Engineer: The target is a bacterial HigA family addiction module antidote protein, with this sequence: MKSPLHPGCSIKENCLDPLGLNVTEAAKVLGVTRHTLSRVLNGHAAISPEMAIRLEKAGWSNAEFWLRR

The starting minibinder is: SEMQRRAQHFVDYNVKKYNLEEASKEELDELIRELQRENRRNEKSIKEAIKEIPEMSETERALFITLMTKHLAISLLIEKLRKLQ

Computed backbone of the complex, before any changes:
Amino acid sequence: MKSPLHPGCSIKENCLDPLGLNVTEAAKVLGVTRHTLSRVLNGHAAISPEMAIRLEKAGWSNAEFWLRR
Amino acid sequence: SEMQRRAQHFVDYNVKKYNLEEASKEELDELIRELQRENRRNEKSIKEAIKEIPEMSETERALFITLMTKHLAISLLIEKLRKLQ
């Protein structure tokens, strides 16, 4: 764990907690259902290429970062 | 406003999480440079999104508001870090 721009590997730590977003709000931003996002956050689903692109469009790192995870 | 509230939360969150009040000047300078670079990226994304405002979906508008919020949040964090030096 290094800095505010490199907080770790998780969407929760990188994207949600720093802005105080809950799962419902984040799902709206990413254009997915709450269920879909929850599965990714809990480790029950991988980050899809489509979600990685949406994370990048929201200004959260780039898609390559998320797909390497 | 909601945007300003989230931006202030970002500042408070990071100052606490990374113990920035005890960071060295060199660490703060490096972080400021990284934050400025990220804000230039955010500005580019915002400029691209502005071209599409008349046709934004609800999801696209949420993405845009999030980008604007991140830009403000990073700007406020840079100001905070400069005060810590």

Analyst: Nothing here is measured: every structure and every effect on binding is a prediction.

Engineer: What does R6F+L31V+L67V do to the binder?

Analyst: Predicted affinity is far lower, with no reliable bound structure. In the parent, Arg6 hydrogen-bonds to the backbone of target Leu19 and Gly20 and forms a salt bridge with Glu25; phenylalanine can do neither. The valines also shorten leucines touching target Pro4 and Ala58, so the blame can't be assigned.

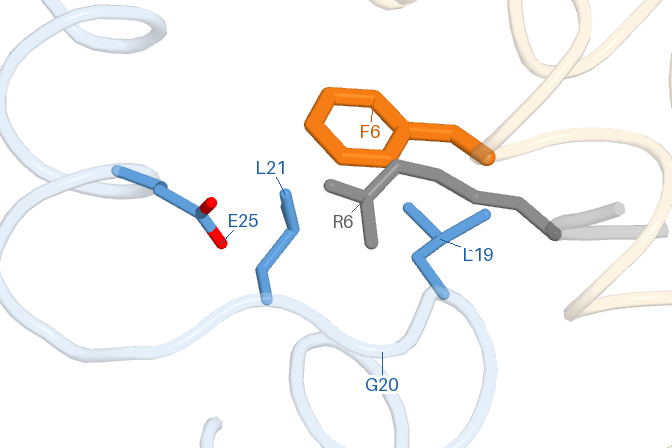
R6F beside target Leu19, Gly20, Leu21 and Glu25, with the old side chain gray, the new one orange and target residues blue. Each close-up shows one of several predicted models, with close polar atoms joined by dashes; the text goes by what most predictions agree on, which may be fewer bonds.

Engineer: And T66D, in the third helix?

Analyst: Computed binding goes down, and the placement becomes uncertain. Binder Thr66 rests against target Val29 and Trp60. Those nonpolar neighbors probably can't compensate a charged aspartate for the water it would shed.

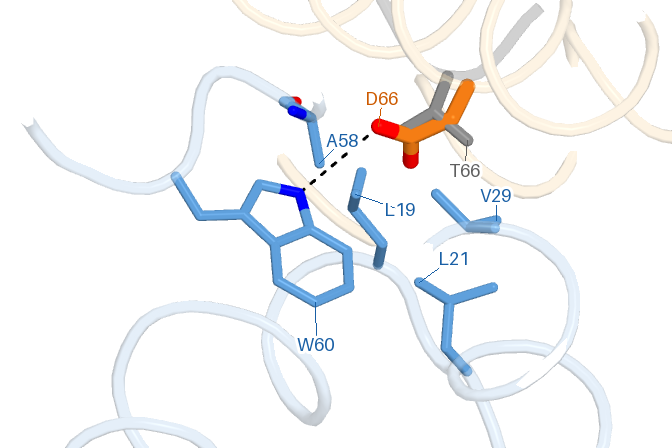
T66D near target Val29, Ala58 and Trp60.

Engineer: What about E34K+L77K?

Analyst: The predicted effect is strongly negative. Binder Glu34 only grazes target Ser3, Leu5 and His6, while Leu77 lies against Pro4. Two added positive charges might disturb that region or the binder's fold, but there is no dependable complex to inspect.

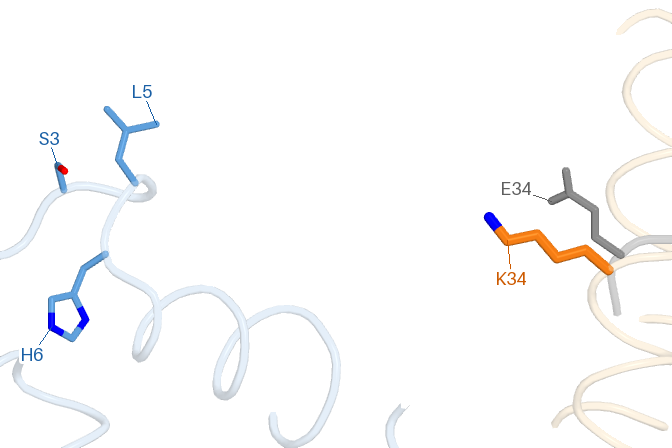
E34K near target Ser3, Leu5 and His6.

Engineer: How does A62Q fare?

Analyst: Predicted affinity is about the same, so the parent stays. Binder Ala62 sits against target Val29, whereas glutamine just brushes Lys28 and Val29. The salt bridges from binder Lys17 to target Glu13 and binder Glu58 to target Lys28 disappear, as does Leu77's contact, suggesting that these are dispensable.

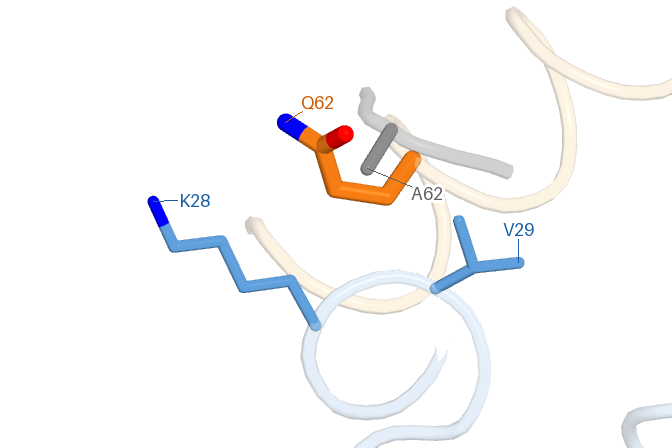
A62Q beside target Lys28 and Val29.

Engineer: What happens with K17L+L31Y+A73E?

Analyst: Computed binding drops sharply, leaving no trustworthy arrangement. The binder gives up Lys17's pairing with target Glu13, gains bulk beside target Pro4, and puts a charge where Ala73 skims target Leu19. Since that salt bridge seemed expendable, crowding or the new charge is more suspect, though neither is isolated.

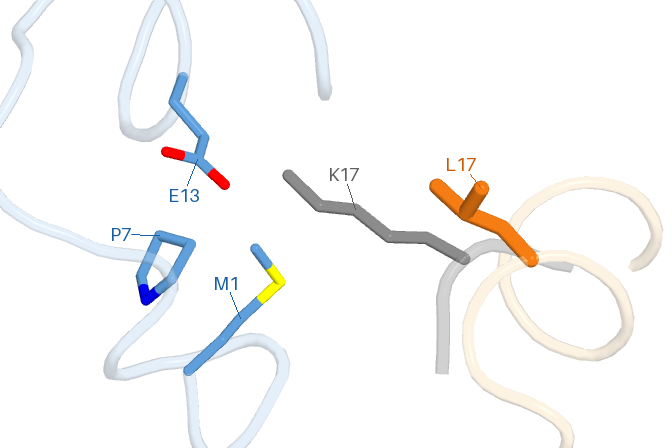
K17L laid onto the parent's pose, near target Met1, Pro7 and Glu13.

Engineer: And R6Q+L67I?

Analyst: Predicted affinity is much lower, and the docking is unresolved. Glutamine can donate hydrogen bonds but lacks Arg6's reach and its charge for target Glu25. Isoleucine changes the shape presented to target Ala58. Both binder positions also changed in the first step, so either could be responsible.

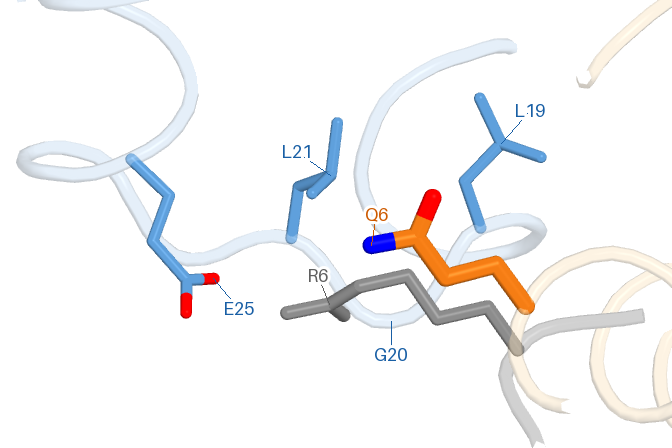
R6Q beside target Leu19, Gly20, Leu21 and Glu25.

Engineer: What comes of N14K+A62V?

Analyst: The predicted effect is negative. Binder Val62 adds target Lys28 to the existing Val29 contact, but Lys14 abandons Asn14's contact with target Pro4 and hardly reaches Pro18. Binder Tyr18 loses its hold on target Lys2 and the Ser3 backbone, and Lys17 loses its salt bridge. These losses may outweigh a new hydrogen bond from binder Tyr13 to the target's Glu13 backbone.

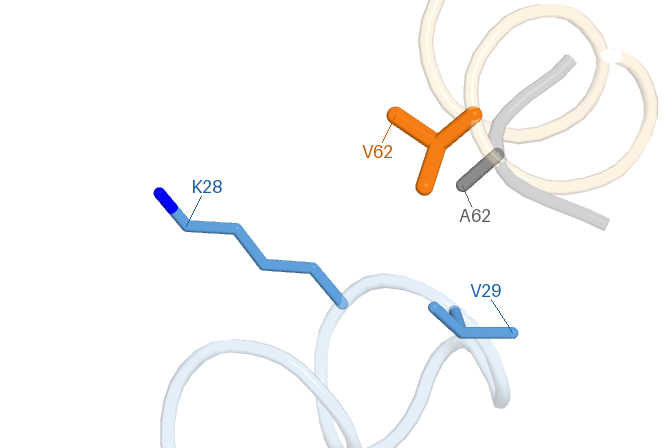
A62V beside target Lys28 and Val29.

Engineer: What does H9N+E58P do?

Analyst: Computed binding goes far down, without a credible complex. Binder His9 hydrogen-bonds to the backbone of target Asp17 and lies over Leu19 and Gly20, which the smaller asparagine may not manage. Proline removes binder Glu58's salt bridge to target Lys28 and constrains the backbone. Either could matter.

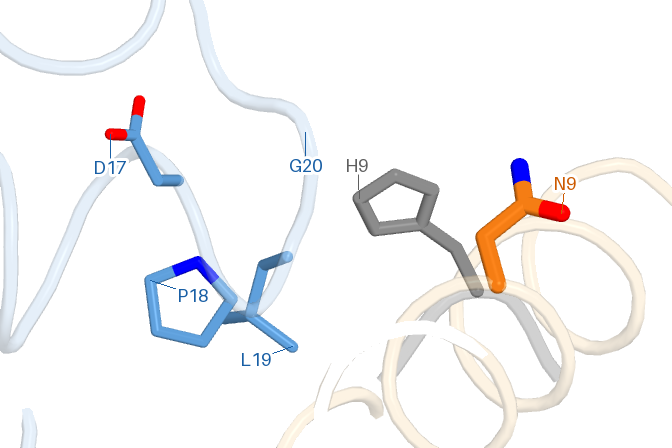
H9N laid onto the parent's pose, near target Asp17, Pro18, Leu19 and Gly20.

Engineer: How about Y18L+L35E+T59D?

Analyst: Predicted affinity is far lower, and no placement is convincing. Binder Tyr18 covers target Lys2, Ser3, Pro4 and Pro7 and hydrogen-bonds to the Ser3 backbone; leucine lacks both ring and hydroxyl. The acids replace Leu35, against target Leu5, and Thr59, just touching target Lys28, Val29 and Gly31. Lost packing and poorly solvated charge are both plausible causes.

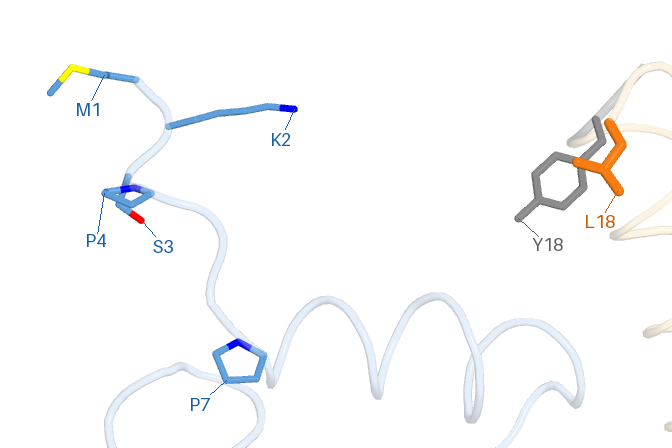
Y18L beside target Lys2, Ser3, Pro4 and Pro7.

Engineer: And F10I by itself?

Analyst: The predicted effect is strongly negative, with no clear binding mode. Binder Phe10 lies against target Pro18 and Leu19, and its backbone hydrogen-bonds to Pro18's. Isoleucine is also hydrophobic, so the position seems to need more than that, perhaps a flat ring against the proline.

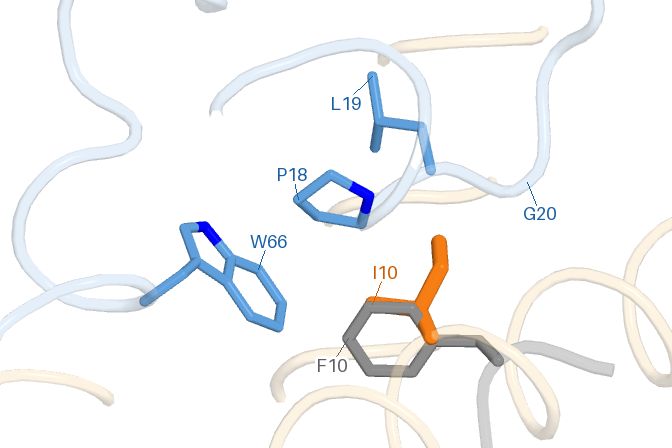
F10I near target Pro18, Leu19, Gly20 and Trp66.

Engineer: What about F10D+E58K?

Analyst: Computed binding falls steeply, and the complex is ill-defined. Aspartate puts a charge where the ring met target Pro18 and Leu19, while binder Lys58 could repel target Lys28. Losing the ring might be enough, but this pair can't show that.

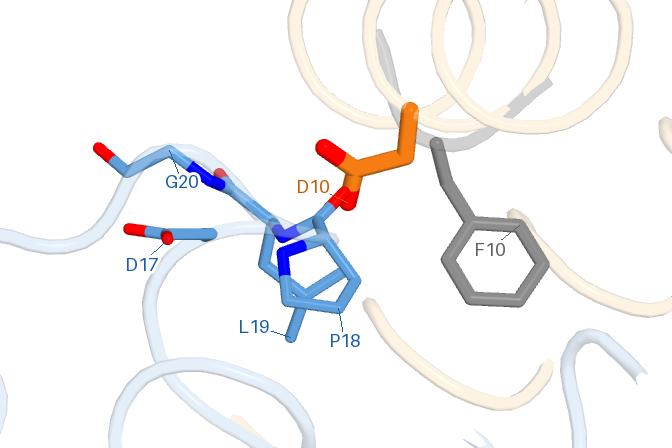
F10D laid onto the parent's pose, near target Asp17, Pro18, Leu19 and Gly20.

Engineer: And F10T+L67H+L77Y?

Analyst: Predicted affinity is much lower, again without a reliable structure. Threonine offers target Pro18 and Leu19 little surface, and more polar rings replace the binder leucines touching target Ala58 and Pro4. Their shares can't be separated.

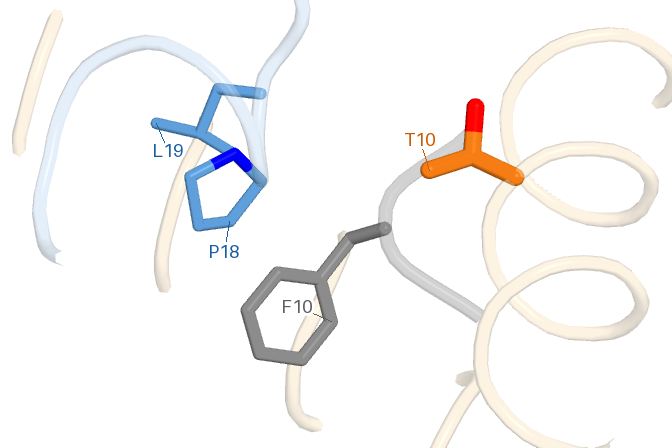
F10T laid onto the parent's pose, beside target Pro18 and Leu19.

Engineer: What does T59M do?

Analyst: Computed binding is essentially unchanged, and the mutation isn't kept. Binder Thr59 makes only glancing contact, while methionine reaches target Gly31 and Arg54. Extra packing at this edge apparently adds little.

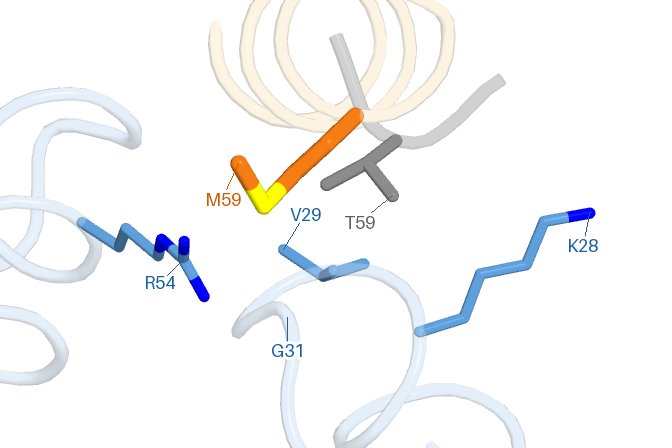
T59M near target Lys28, Val29, Gly31 and Arg54.

Engineer: How does F10M turn out?

Analyst: The predicted effect is heavily negative, and the binder has no well-defined placement. Methionine is large and nonpolar, but flexible. Like isoleucine, it seems unable to replace the rigid aromatic face against target Pro18 and Leu19.

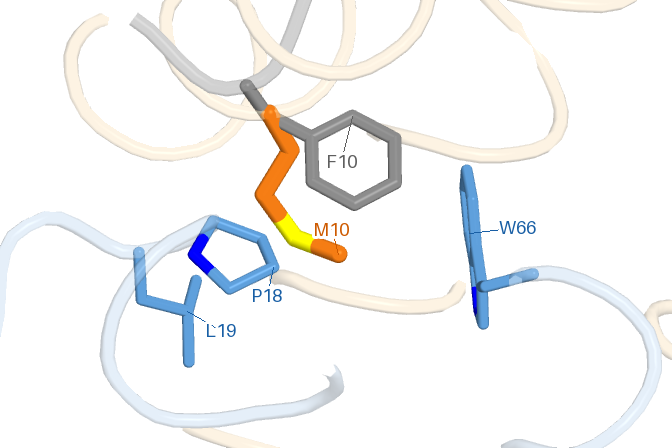
F10M near target Pro18, Leu19 and Trp66.

Engineer: And E34S?

Analyst: The predicted effect is neutral, so the parent is retained. Serine gives up Glu34's faint contact with target Ser3, Leu5 and His6. Binder His9 also slips off target Gly20, and Leu77 off Pro4. The glutamate appears to contribute little.

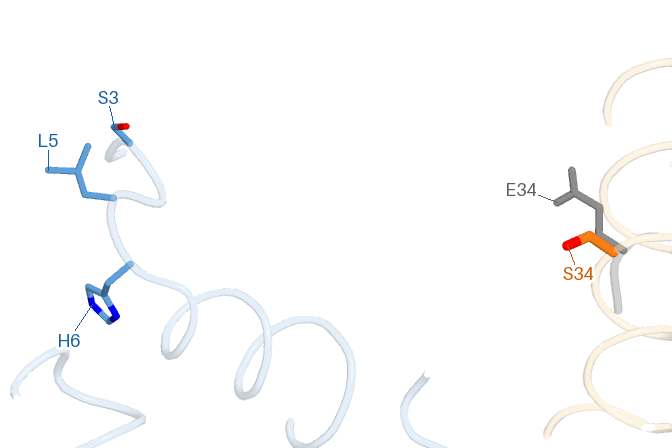
E34S near target Ser3, Leu5 and His6.

Engineer: What happens with L63P?

Analyst: Predicted affinity is higher, and this becomes the parent. Binder Leu63 touched target Val29 and Ala58; proline meets Lys57 and Ala58, and binder Thr66 now reaches Ala58 too. The binder loses Ala62's packing on Val29, Leu77's on Pro4 and Tyr18's hydrogen bond to Ser3. Proline often disrupts helices, but here its compact ring may let the third helix settle more favorably.

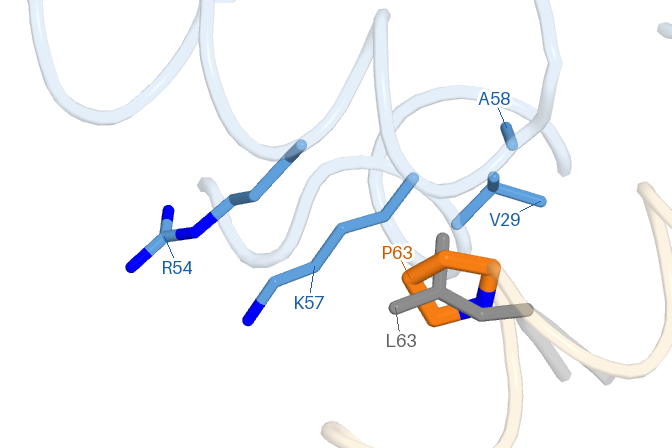
L63P near target Val29, Arg54, Lys57 and Ala58.

Engineer: What does R6F+T59D do on that parent?

Analyst: Computed binding goes sharply down, with no dependable complex. Binder Thr59 has no stable target contact here, whereas Arg6 still ties down target Leu19, Gly20 and Glu25. Losing arginine is the likelier cause, fitting both earlier steps that replaced it, though it never changes alone.

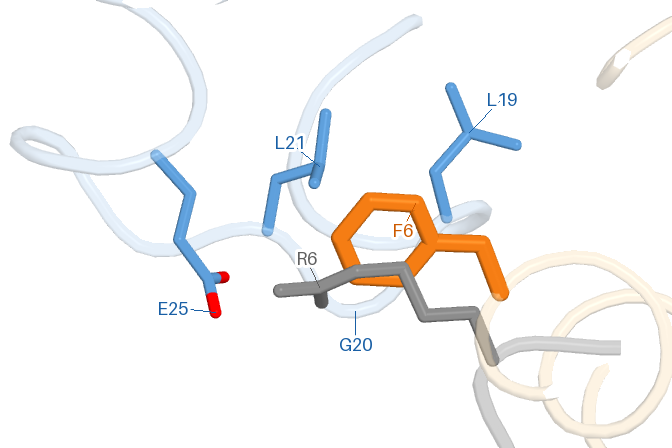
R6F beside target Leu19, Gly20, Leu21 and Glu25.

Engineer: And F10Y+S45Q?

Analyst: The predicted effect is positive, and both mutations carry forward. Binder Tyr10 preserves the packing on target Pro18 and Leu19 and the backbone hydrogen bond, supporting the need for an aromatic ring. Binder Ser45 made no lasting contact, but the longer glutamine hydrogen-bonds to the backbone of target Glu56 and Lys57. That could explain the gain, although neither mutation is isolated. Contacts with target Met1, Pro4 and Leu5 fall away.

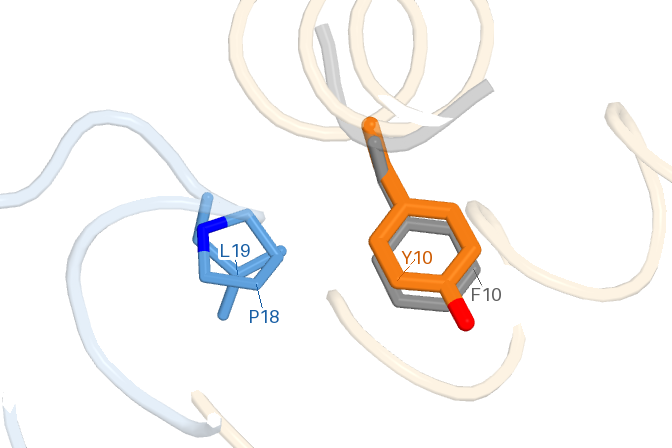
F10Y beside target Pro18 and Leu19.

Engineer: What about L31V+A62L+K70I?

Analyst: Computed binding goes up, and all three are kept. Binder Ile70 gives up lysine's hydrogen bond to the target's Gly59 backbone, but still touches Gly59 and Trp60 and adds Leu19. Leu62 rests against target Lys28, which alanine only grazed. Position 31 has no persistent target contact before or after. Better nonpolar packing is a reasonable explanation, without crediting any one mutation.

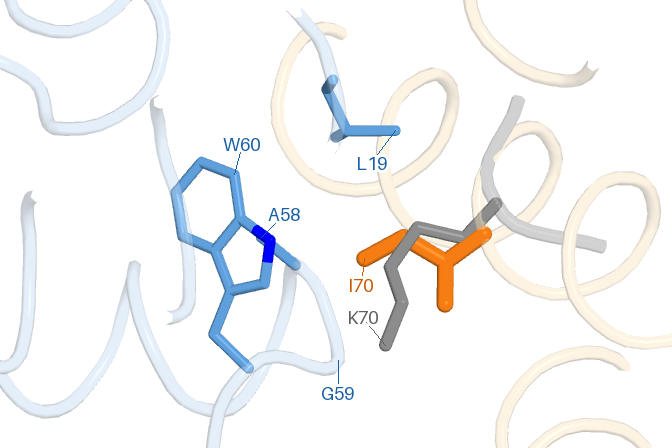
K70I near target Leu19, Ala58, Gly59 and Trp60.

Engineer: Which design is best overall?

Analyst: The one carrying F10Y+L31V+S45Q+A62L+L63P+K70I. Its predicted affinity is far higher than the start's, and its interface is modelled with confidence.

Its sequence is: SEMQRRAQHYVDYNVKKYNLEEASKEELDEVIRELQRENRRNEKQIKEAIKEIPEMSETERLPFITLMTIHLAISLLIEKLRKLQ

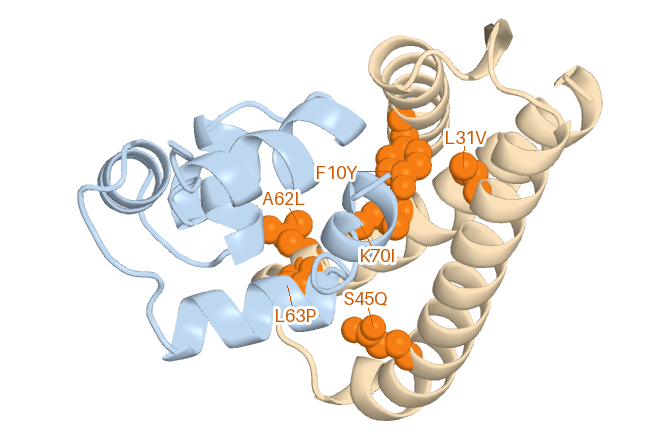
The final complex, with the target pale blue, the binder pale orange and side chains that differ from the start as orange spheres.

Engineer: What does this target want from a binder?

Analyst: The predictions favor a first helix that grips target Asp17 through Leu21. That means an aromatic ring at binder position 10, Tyr13 against target Asp17 and Pro18, and His9 and Arg6 donating hydrogen bonds to the target backbone, with Arg6 also pairing with Glu25.

On the third helix, they favor uncharged packing: Leu62 on target Lys28, compact Pro63 on Lys57 and Ala58, Thr66 on Val29, Ala58 and Trp60, and Ile70 on Leu19, Gly59 and Trp60. From the second helix, Gln45 supplies a polar side chain long enough to reach the target's Glu56 and Lys57 backbone. Of these, only positions 10, 63 and 66 are supported by single mutations.

The predictions argue against nonaromatic residues at binder position 10, aspartate at 66 and, less certainly, replacing Arg6. Contacts with the target's N-terminus and the peripheral salt bridges appear optional.